# Refining a minibinder against a STAS domain

A phenylalanine stood out at the binding site of this STAS domain-containing protein from Cognatishimia, beside a patch of leucine, methionine and isoleucine side chains bordered by charged residues.

Target sequence: MPRILYNLPEHNVLFARCFGQVSPDDVIDWHLDSQITQTAKFGFLTVIDLSEVTGTDMTFDDLNSIHARLVRHYGPRRQKLTIFLYAPDDLTFGMTRILQSMSTMTDHVNVQVFRDCEALNSILPEVGKSLCELRTSLHENC

Starting 63-residue minibinder: MKKHKKEKKPENFKDYLREVMEEIEEILERLKKKKPSEDARKKKKKLQKFLRGLFRFLLRLAK

Predicted starting complex, target first:
């Protein structure tokens, strides 16, 4: 999955900017990666910007399988994966809302979905910026 | 009788899934009213497939 990662250790945040096509294998490979597993272990918050995703070949069955794989990975580790998804587009919103609903079945995966980048300000108060402001700042420093 | 509006948070998993189905149906209705484009058609078709998958999933939970 094409992505740019921004590590914000002073806020315990890993910010990912994703773009292009999203496939089930990309999502699984990334979330089971050792880097993401370590962020979950140390309580880092993962924020994923999906606003530049243009399409997906995922199906409902793929979303169900992704959730099951995440539970199987993080459950035995006694870890909780917390993911905030910025999904302003109709397709990515519908897809991520399905995943969010599946995440409510267990305590091991917590998915939150937002259509408005201003809505994350209350979640990241230590940053002192909204997601909109954070996105603009990070894009300019790349 | 039954009030399932977006006035409060769903109380159980099945109601949560129904809320998501309603959200997708509302999106599909909005997309139907927009000027046709290839991008809009692809998104509409994909969301319809997701909605059918959700419906099948709910039926499995009801057995």
């Amino acid at each position: 999955m094409p992505r740019i990662l921004y590590n914000l250790p002073e806020h315990n945040v890993l910010f990912a900017r994703c773009f292009g096509q999203v496939s089930p294998d990309d999502v699984i490979d990334w979330h089971l990666d050792s880097q993401i597993t370590q962020t979950a272990k140390f309580g880092f918050l993962t924020v994923i910007d999906l606003s530049e995703v243009t399409g997906t070949d995922m199906t409902f069955d793929d979303l169900n399988s992704i959730h099951a794989r995440l539970v199987r990975h993080y459950g035995p580790r006694r870890q909780k994966l917390t993911i905030f998804l910025y999904a302003p587009d109709d397709l990515t919103f519908g897809m991520t809302r399905i995943l969010q609903s599946m995440s409510t079945m267990t305590d091991h995966v917590n998915v939150q979905v937002f259509r408005d980048c201003e809505a994350l300000n209350s979640i990241l108060p230590e940053v002192g910026k909204s997601l909109c402001e954070l996105r603009t700042s990070l894009h300019e420093n790349c | 009788m039954k009030k399932h509006k977006k006035e409060k948070k769903p109380e159980n998993f099945k109601d949560y899934l129904r809320e998501v189905m309603e959200e997708i149906e509302e999106i599909l209705e909005r997309l139907k009213k927009k000027k046709p484009s290839e991008d809009a058609r692809k998104k509409k078709k994909k969301l319809q497939k997701f909605l059918r998958g959700l419906f099948r999933f709910l039926l499995r939970l009801a057995k």

All structures and outcomes were computed rather than measured, with each effect judged by how a structure prediction model scored the interface. Each trial modified the incumbent, the best design so far.

## Trial 1: Y16A and I24D

Y16A with I24D was far inferior by the score. In binder helix 1, Tyr16 had hydrogen-bonded to target Arg97 and Gln100, while Ile24 touched target Ile98. The variant could not be placed reliably; putting a charge against nonpolar Ile98 was one possible cause.

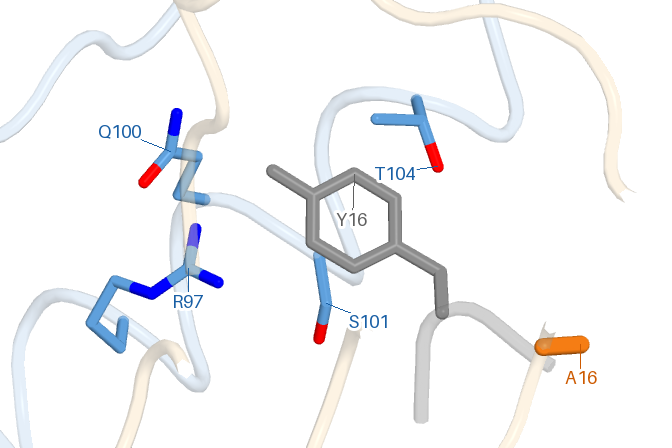
Y16A overlaid on the earlier pose, with the old side chain gray, the new orange, and target Arg97, Gln100, Ser101 and Thr104 blue. Here and below, any dashes link polar atoms that lie close in one sampled model; the text goes by what most predictions agree on, which may be fewer bonds.

## Trial 2: I24L and F50A

The score rated I24L with F50A inferior. Phe50, in binder helix 2, had nestled among target Met58, Phe60, Leu63, Leu91, Met95 and Ile98, whereas alanine reached only Met95. Binder Leu24 still met target Ile98, making the missing ring the likelier cause.

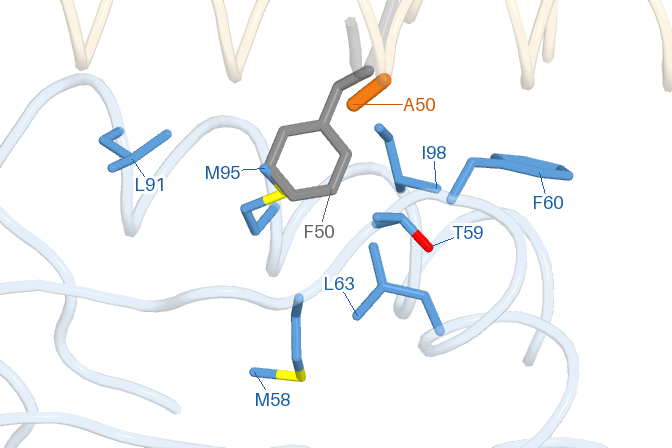
F50A among target Met58, Phe60, Leu63, Leu91, Met95 and Ile98.

## Trial 3: F13L and L47V

F13L with L47V proved far inferior. Binder Phe13 had rested on target Met105, and binder Leu47 on target Leu91. Both substitutions shrank hydrophobic side chains, but no dependable pose emerged to show which mattered.

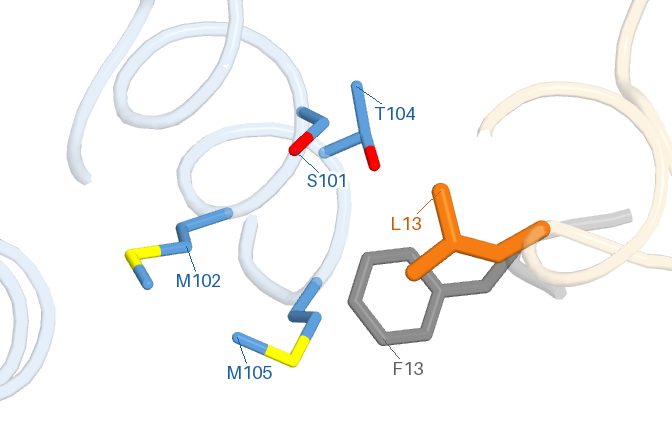
F13L overlaid on the earlier pose, near target Ser101, Met102 and Met105.

## Trial 4: D15G and Y16A

D15G with Y16A was superior by the score and became the incumbent. Binder position 15 made no lasting contact before or after. Binder Ala16 touched only target Ser101, giving up the tyrosine's hydrogen bonds. The contacts did not explain the gain, but it cast suspicion on I24D in trial 1.

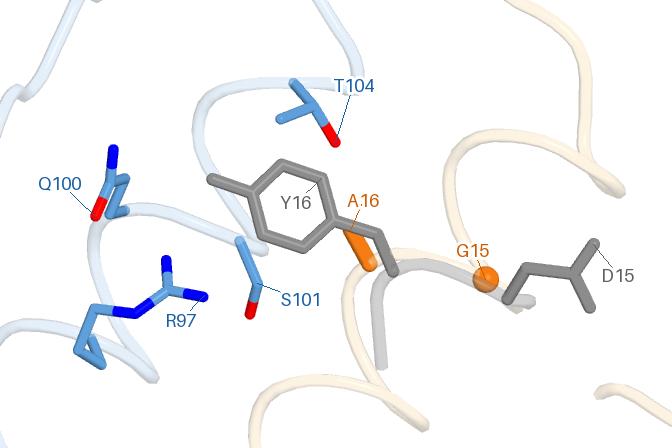
Y16A and D15G with target Arg97, Gln100, Ser101 and Thr104.

## Trial 5: L17Y and L47P

Combining L17Y and L47P gave a far inferior design. Binder Leu17 had grazed target Ser101, while Leu47 lay against target Asp90 and Leu91. The variant's placement was uncertain, perhaps because proline, lacking a backbone amide hydrogen, disrupted helix 2.

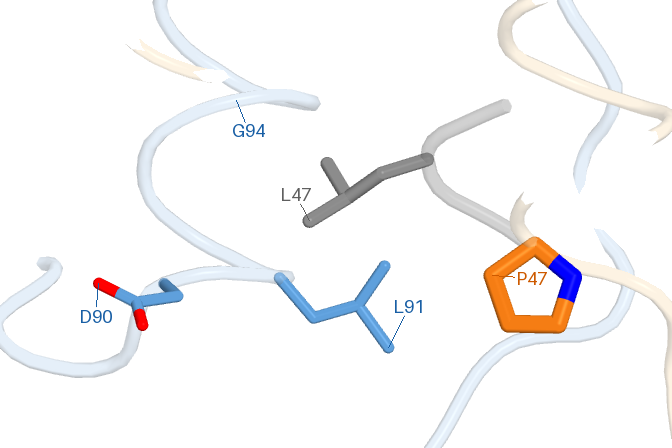
L47P overlaid on the earlier pose, near target Asp90, Leu91 and Gly94.

## Trial 6: E19R and F57Y

E19R with F57Y left the score essentially unchanged, so the incumbent stayed. Binder Tyr57 lay against target Phe60, as phenylalanine had. Binder Arg19 brought a like charge near target Arg97, which glutamate had hardly touched, without evident net cost.

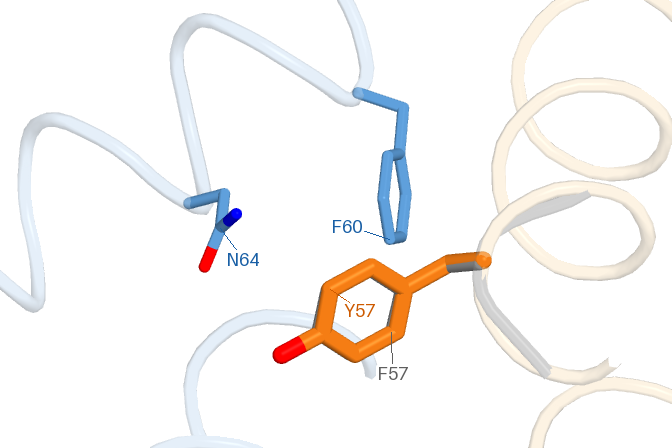
F57Y beside target Phe60 and Asn64.

## Trial 7: F50W and L54M

By the score, F50W with L54M was superior, and both were carried forward. Binder Trp50 kept the hydrophobic patch covered, added target Thr56 and Gly94, and hydrogen-bonded to the backbone of target Met58, as an indole can and a phenyl ring cannot. Binder Met54 retained target Phe60 and also reached Ile98, although binder Leu47 lost target Leu91. Fuller packing probably helped, but neither substitution was tested alone.

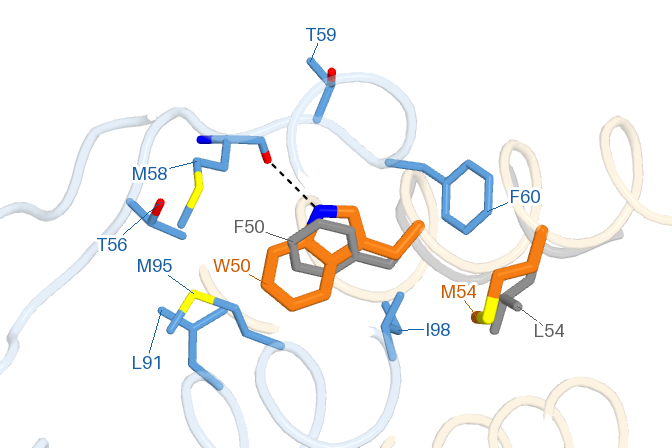
F50W and L54M with target Thr56, Met58, Phe60, Leu91, Met95 and Ile98.

## Trial 8: F13R and M54I

F13R with M54I was far inferior to the new incumbent. Binder Phe13 had covered target Ser101, Met102 and Met105, and binder Met54 had spanned target Phe60 and Ile98. No reliable pose resulted. Arginine may have suited the methionines poorly, or branched isoleucine may have fitted worse than flexible methionine.

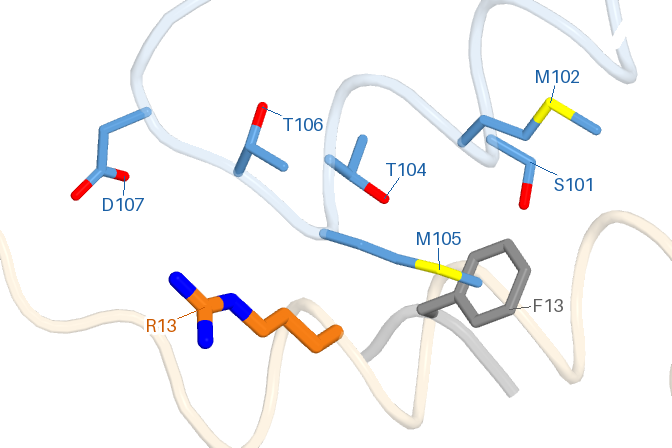
F13R near target Ser101, Met102, Met105 and Asp107.

## Trial 9: F13L and F57L

F13L with F57L scored about level and was not kept. Binder Leu13 retained only target Met105, and binder Leu57 still met target Phe60, so neither position seemed to require a ring. This pointed toward L47V in trial 3, although the background had since changed.

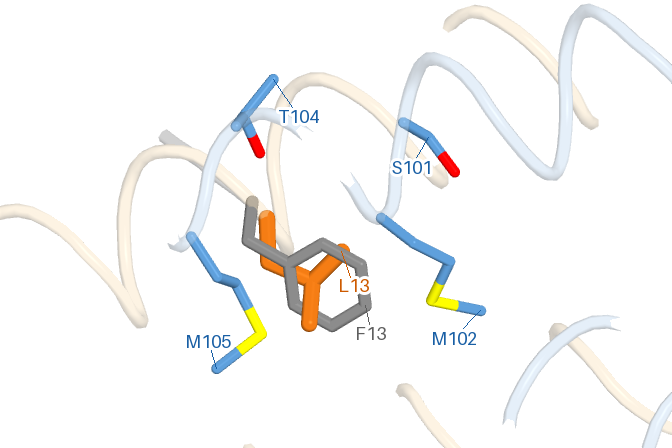
F13L beside target Ser101, Met102, Thr104 and Met105.

## Trial 10: A16T and K46E

The design carrying A16T and K46E was far inferior by the score. Binder Lys46 had hydrogen-bonded to the target's Met58 backbone and leaned on its Leu91; in a shifted pose, glutamate merely brushed target Thr54 and Gly55. Binder Thr16 kept target Ser101, but binder Phe13 and Ile27 lost some packing, suggesting a disturbance across the interface.

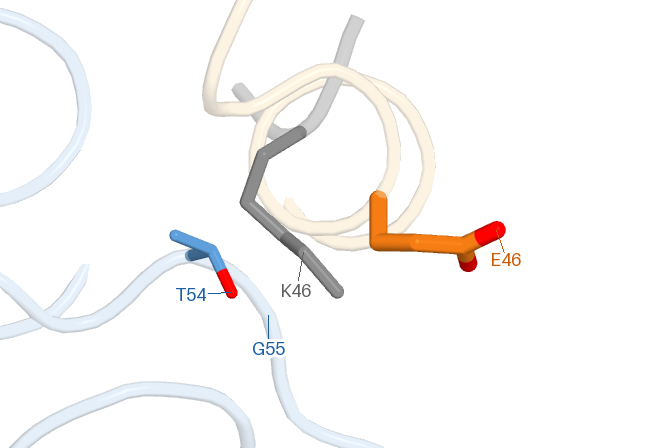
K46E near target Thr54 and Gly55, with the old binder overlaid on the new pose.

## Trial 11: E23P and F57M

E23P with F57M came out far inferior. Binder Glu23 had formed a salt bridge with target Arg97, which proline scarcely reached, while binder Met57 preserved the contact with target Phe60. The lost charge pair or a strained helix 1 was the likely explanation.

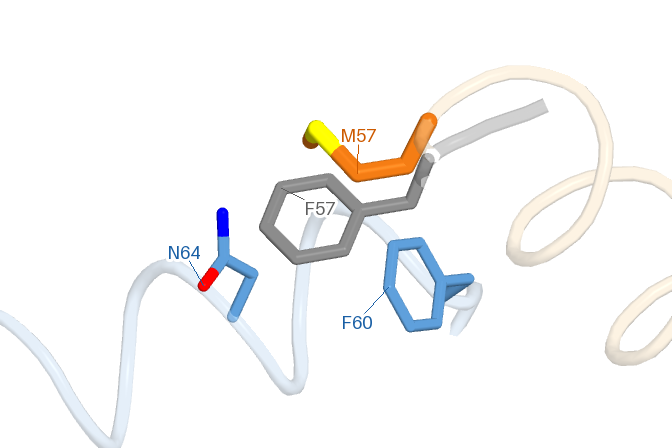
F57M beside target Phe60 and Asn64.

## Trial 12: L47N and W50R

L47N and W50R together yielded a far inferior score. Binder Leu47 had only skimmed target Asp90 and Gly94, whereas Trp50 had filled the hydrophobic patch. The variant had no trustworthy pose, plausibly because burying arginine there would strip water from its charge.

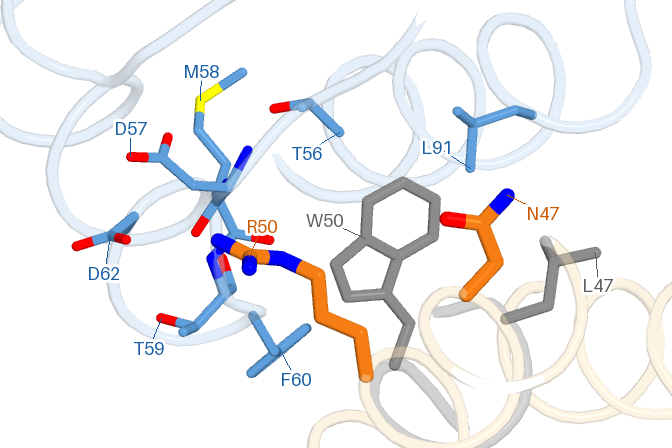
W50R and L47N overlaid on the earlier pose, near target Met58, Phe60 and Leu91.

## Trial 13: L17Q and K46N

L17Q with K46N was far inferior to the incumbent. Binder Gln17 lost leucine's faint contacts, and Asn46 lacked the hydrogen bond to target Met58. The pose shifted, separating binder Lys43 from target Asp89. New hydrogen bonds from binder Lys44 to the target backbone at Ser51 and Val53 apparently did not compensate.

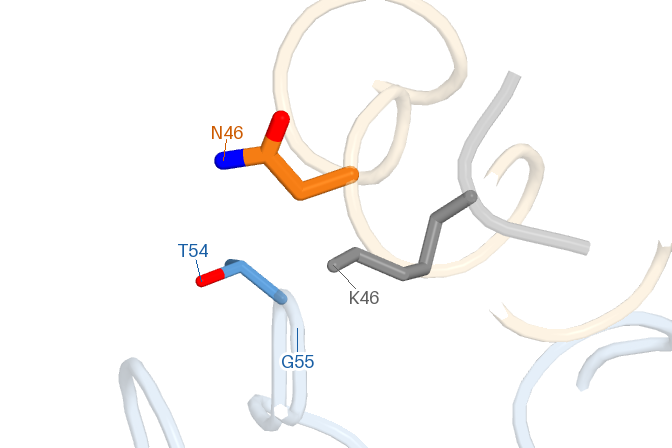
K46N near target Thr54 and Gly55, with the old binder overlaid on the new pose.

## Trial 14: A16T and L17F

The score barely moved with A16T and L17F, and neither was adopted. Binder Thr16 touched target Ser101 as alanine had. Binder Phe17 turned a glancing contact with target Phe60 into packing, illustrating that added contact need not improve a design.

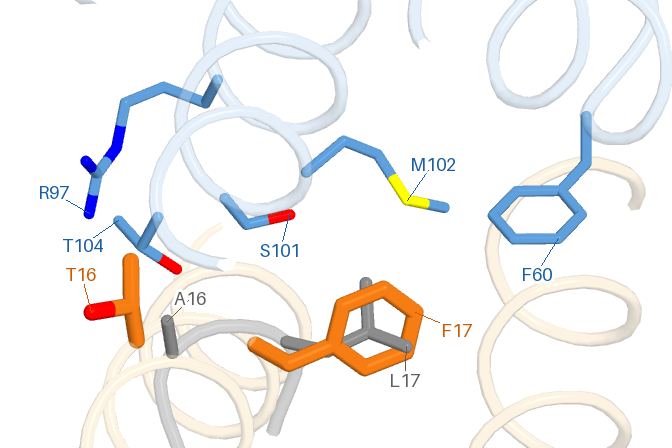
A16T and L17F with target Phe60, Arg97 and Ser101.

## Trial 15: E19V and K46E

E19V with K46E roughly tied the incumbent, which remained. Binder Val19, like glutamate, hardly touched target Arg97. Binder Glu46 kept target Leu91 but lost the bond to Met58, while target Phe60 traded contact with binder Trp50 for Leu17. Both substitutions from trial 10 had now been tolerated in other pairings, suggesting that their effects depended on context.

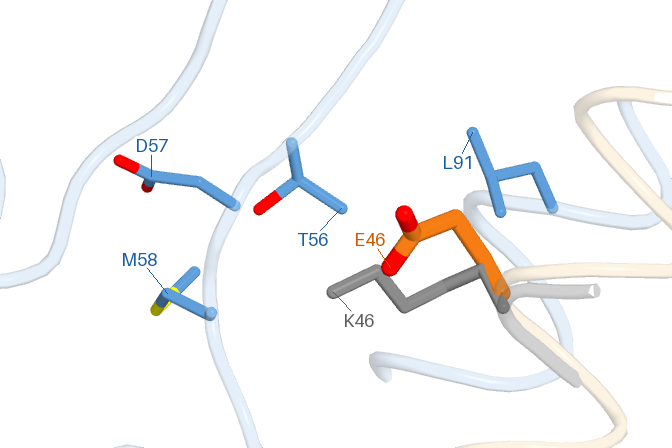
K46E with target Thr56, Asp57, Met58 and Leu91.

## Trial 16: I27R and L47R

I27R with L47R was far inferior by the score. Binder Ile27 had sat against target Asp90 and Phe93, with binder Leu47 near target Asp90 and Gly94. The variant could not be positioned confidently. Despite the nearby aspartate, two long, charged side chains may have crowded this region.

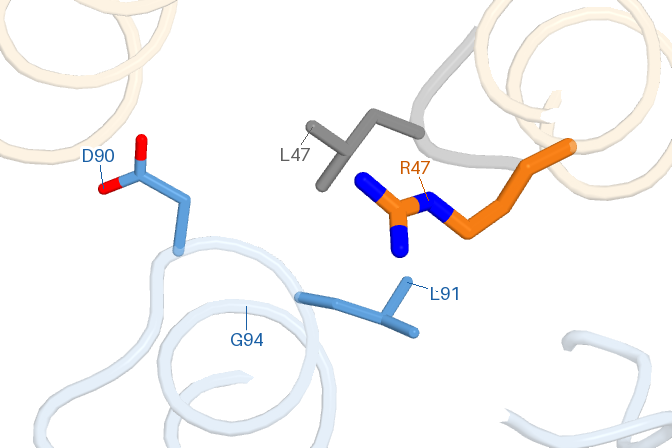
L47R overlaid on the earlier pose, near target Asp90, Leu91 and Gly94.

## The resulting design

The best design came from trial 7 and carried D15G, Y16A, F50W and L54M. It was far superior to the start by the score, with a confidently predicted interface.

Final sequence: MKKHKKEKKPENFKGALREVMEEIEEILERLKKKKPSEDARKKKKKLQKWLRGMFRFLLRLAK

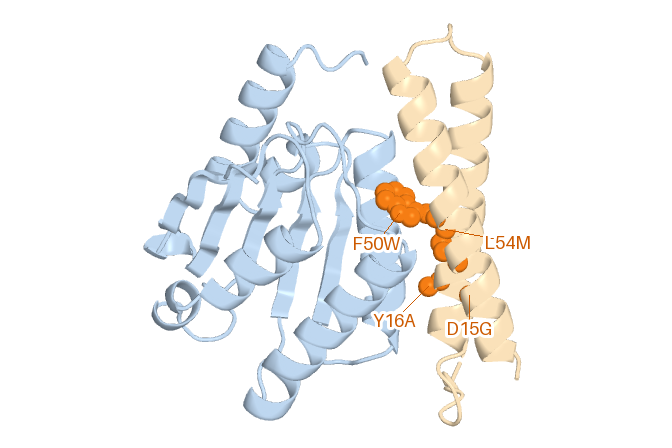
The final complex, with the target pale blue, the binder pale orange and side chains differing from the start as orange spheres.

## What this target wants from a binder

The predictions favored a large aromatic at binder position 50, against the target patch around Phe60, Leu91, Met95 and Ile98, with tryptophan plus methionine at 54 the best pairing tried. Hydrophobic binder residues at 13, 20, 24, 27 and 57 extended the packing, and leucine sufficed at 13 and 57 in the final background. A small side chain served at 16, alongside glycine at 15.

Around this core, the favored design kept salt bridges from binder Glu23, Arg30 and Lys43 to target Arg97, Asp90 and Asp89, respectively. Lysine was the safest choice at binder position 46, though not indispensable.

The predictions disfavored designs with proline at binder position 23 or 47, charge at 13, 24, 27 or 50, or any tested replacement of Leu47. Because substitutions always came in pairs, these preferences for individual positions remain inferences.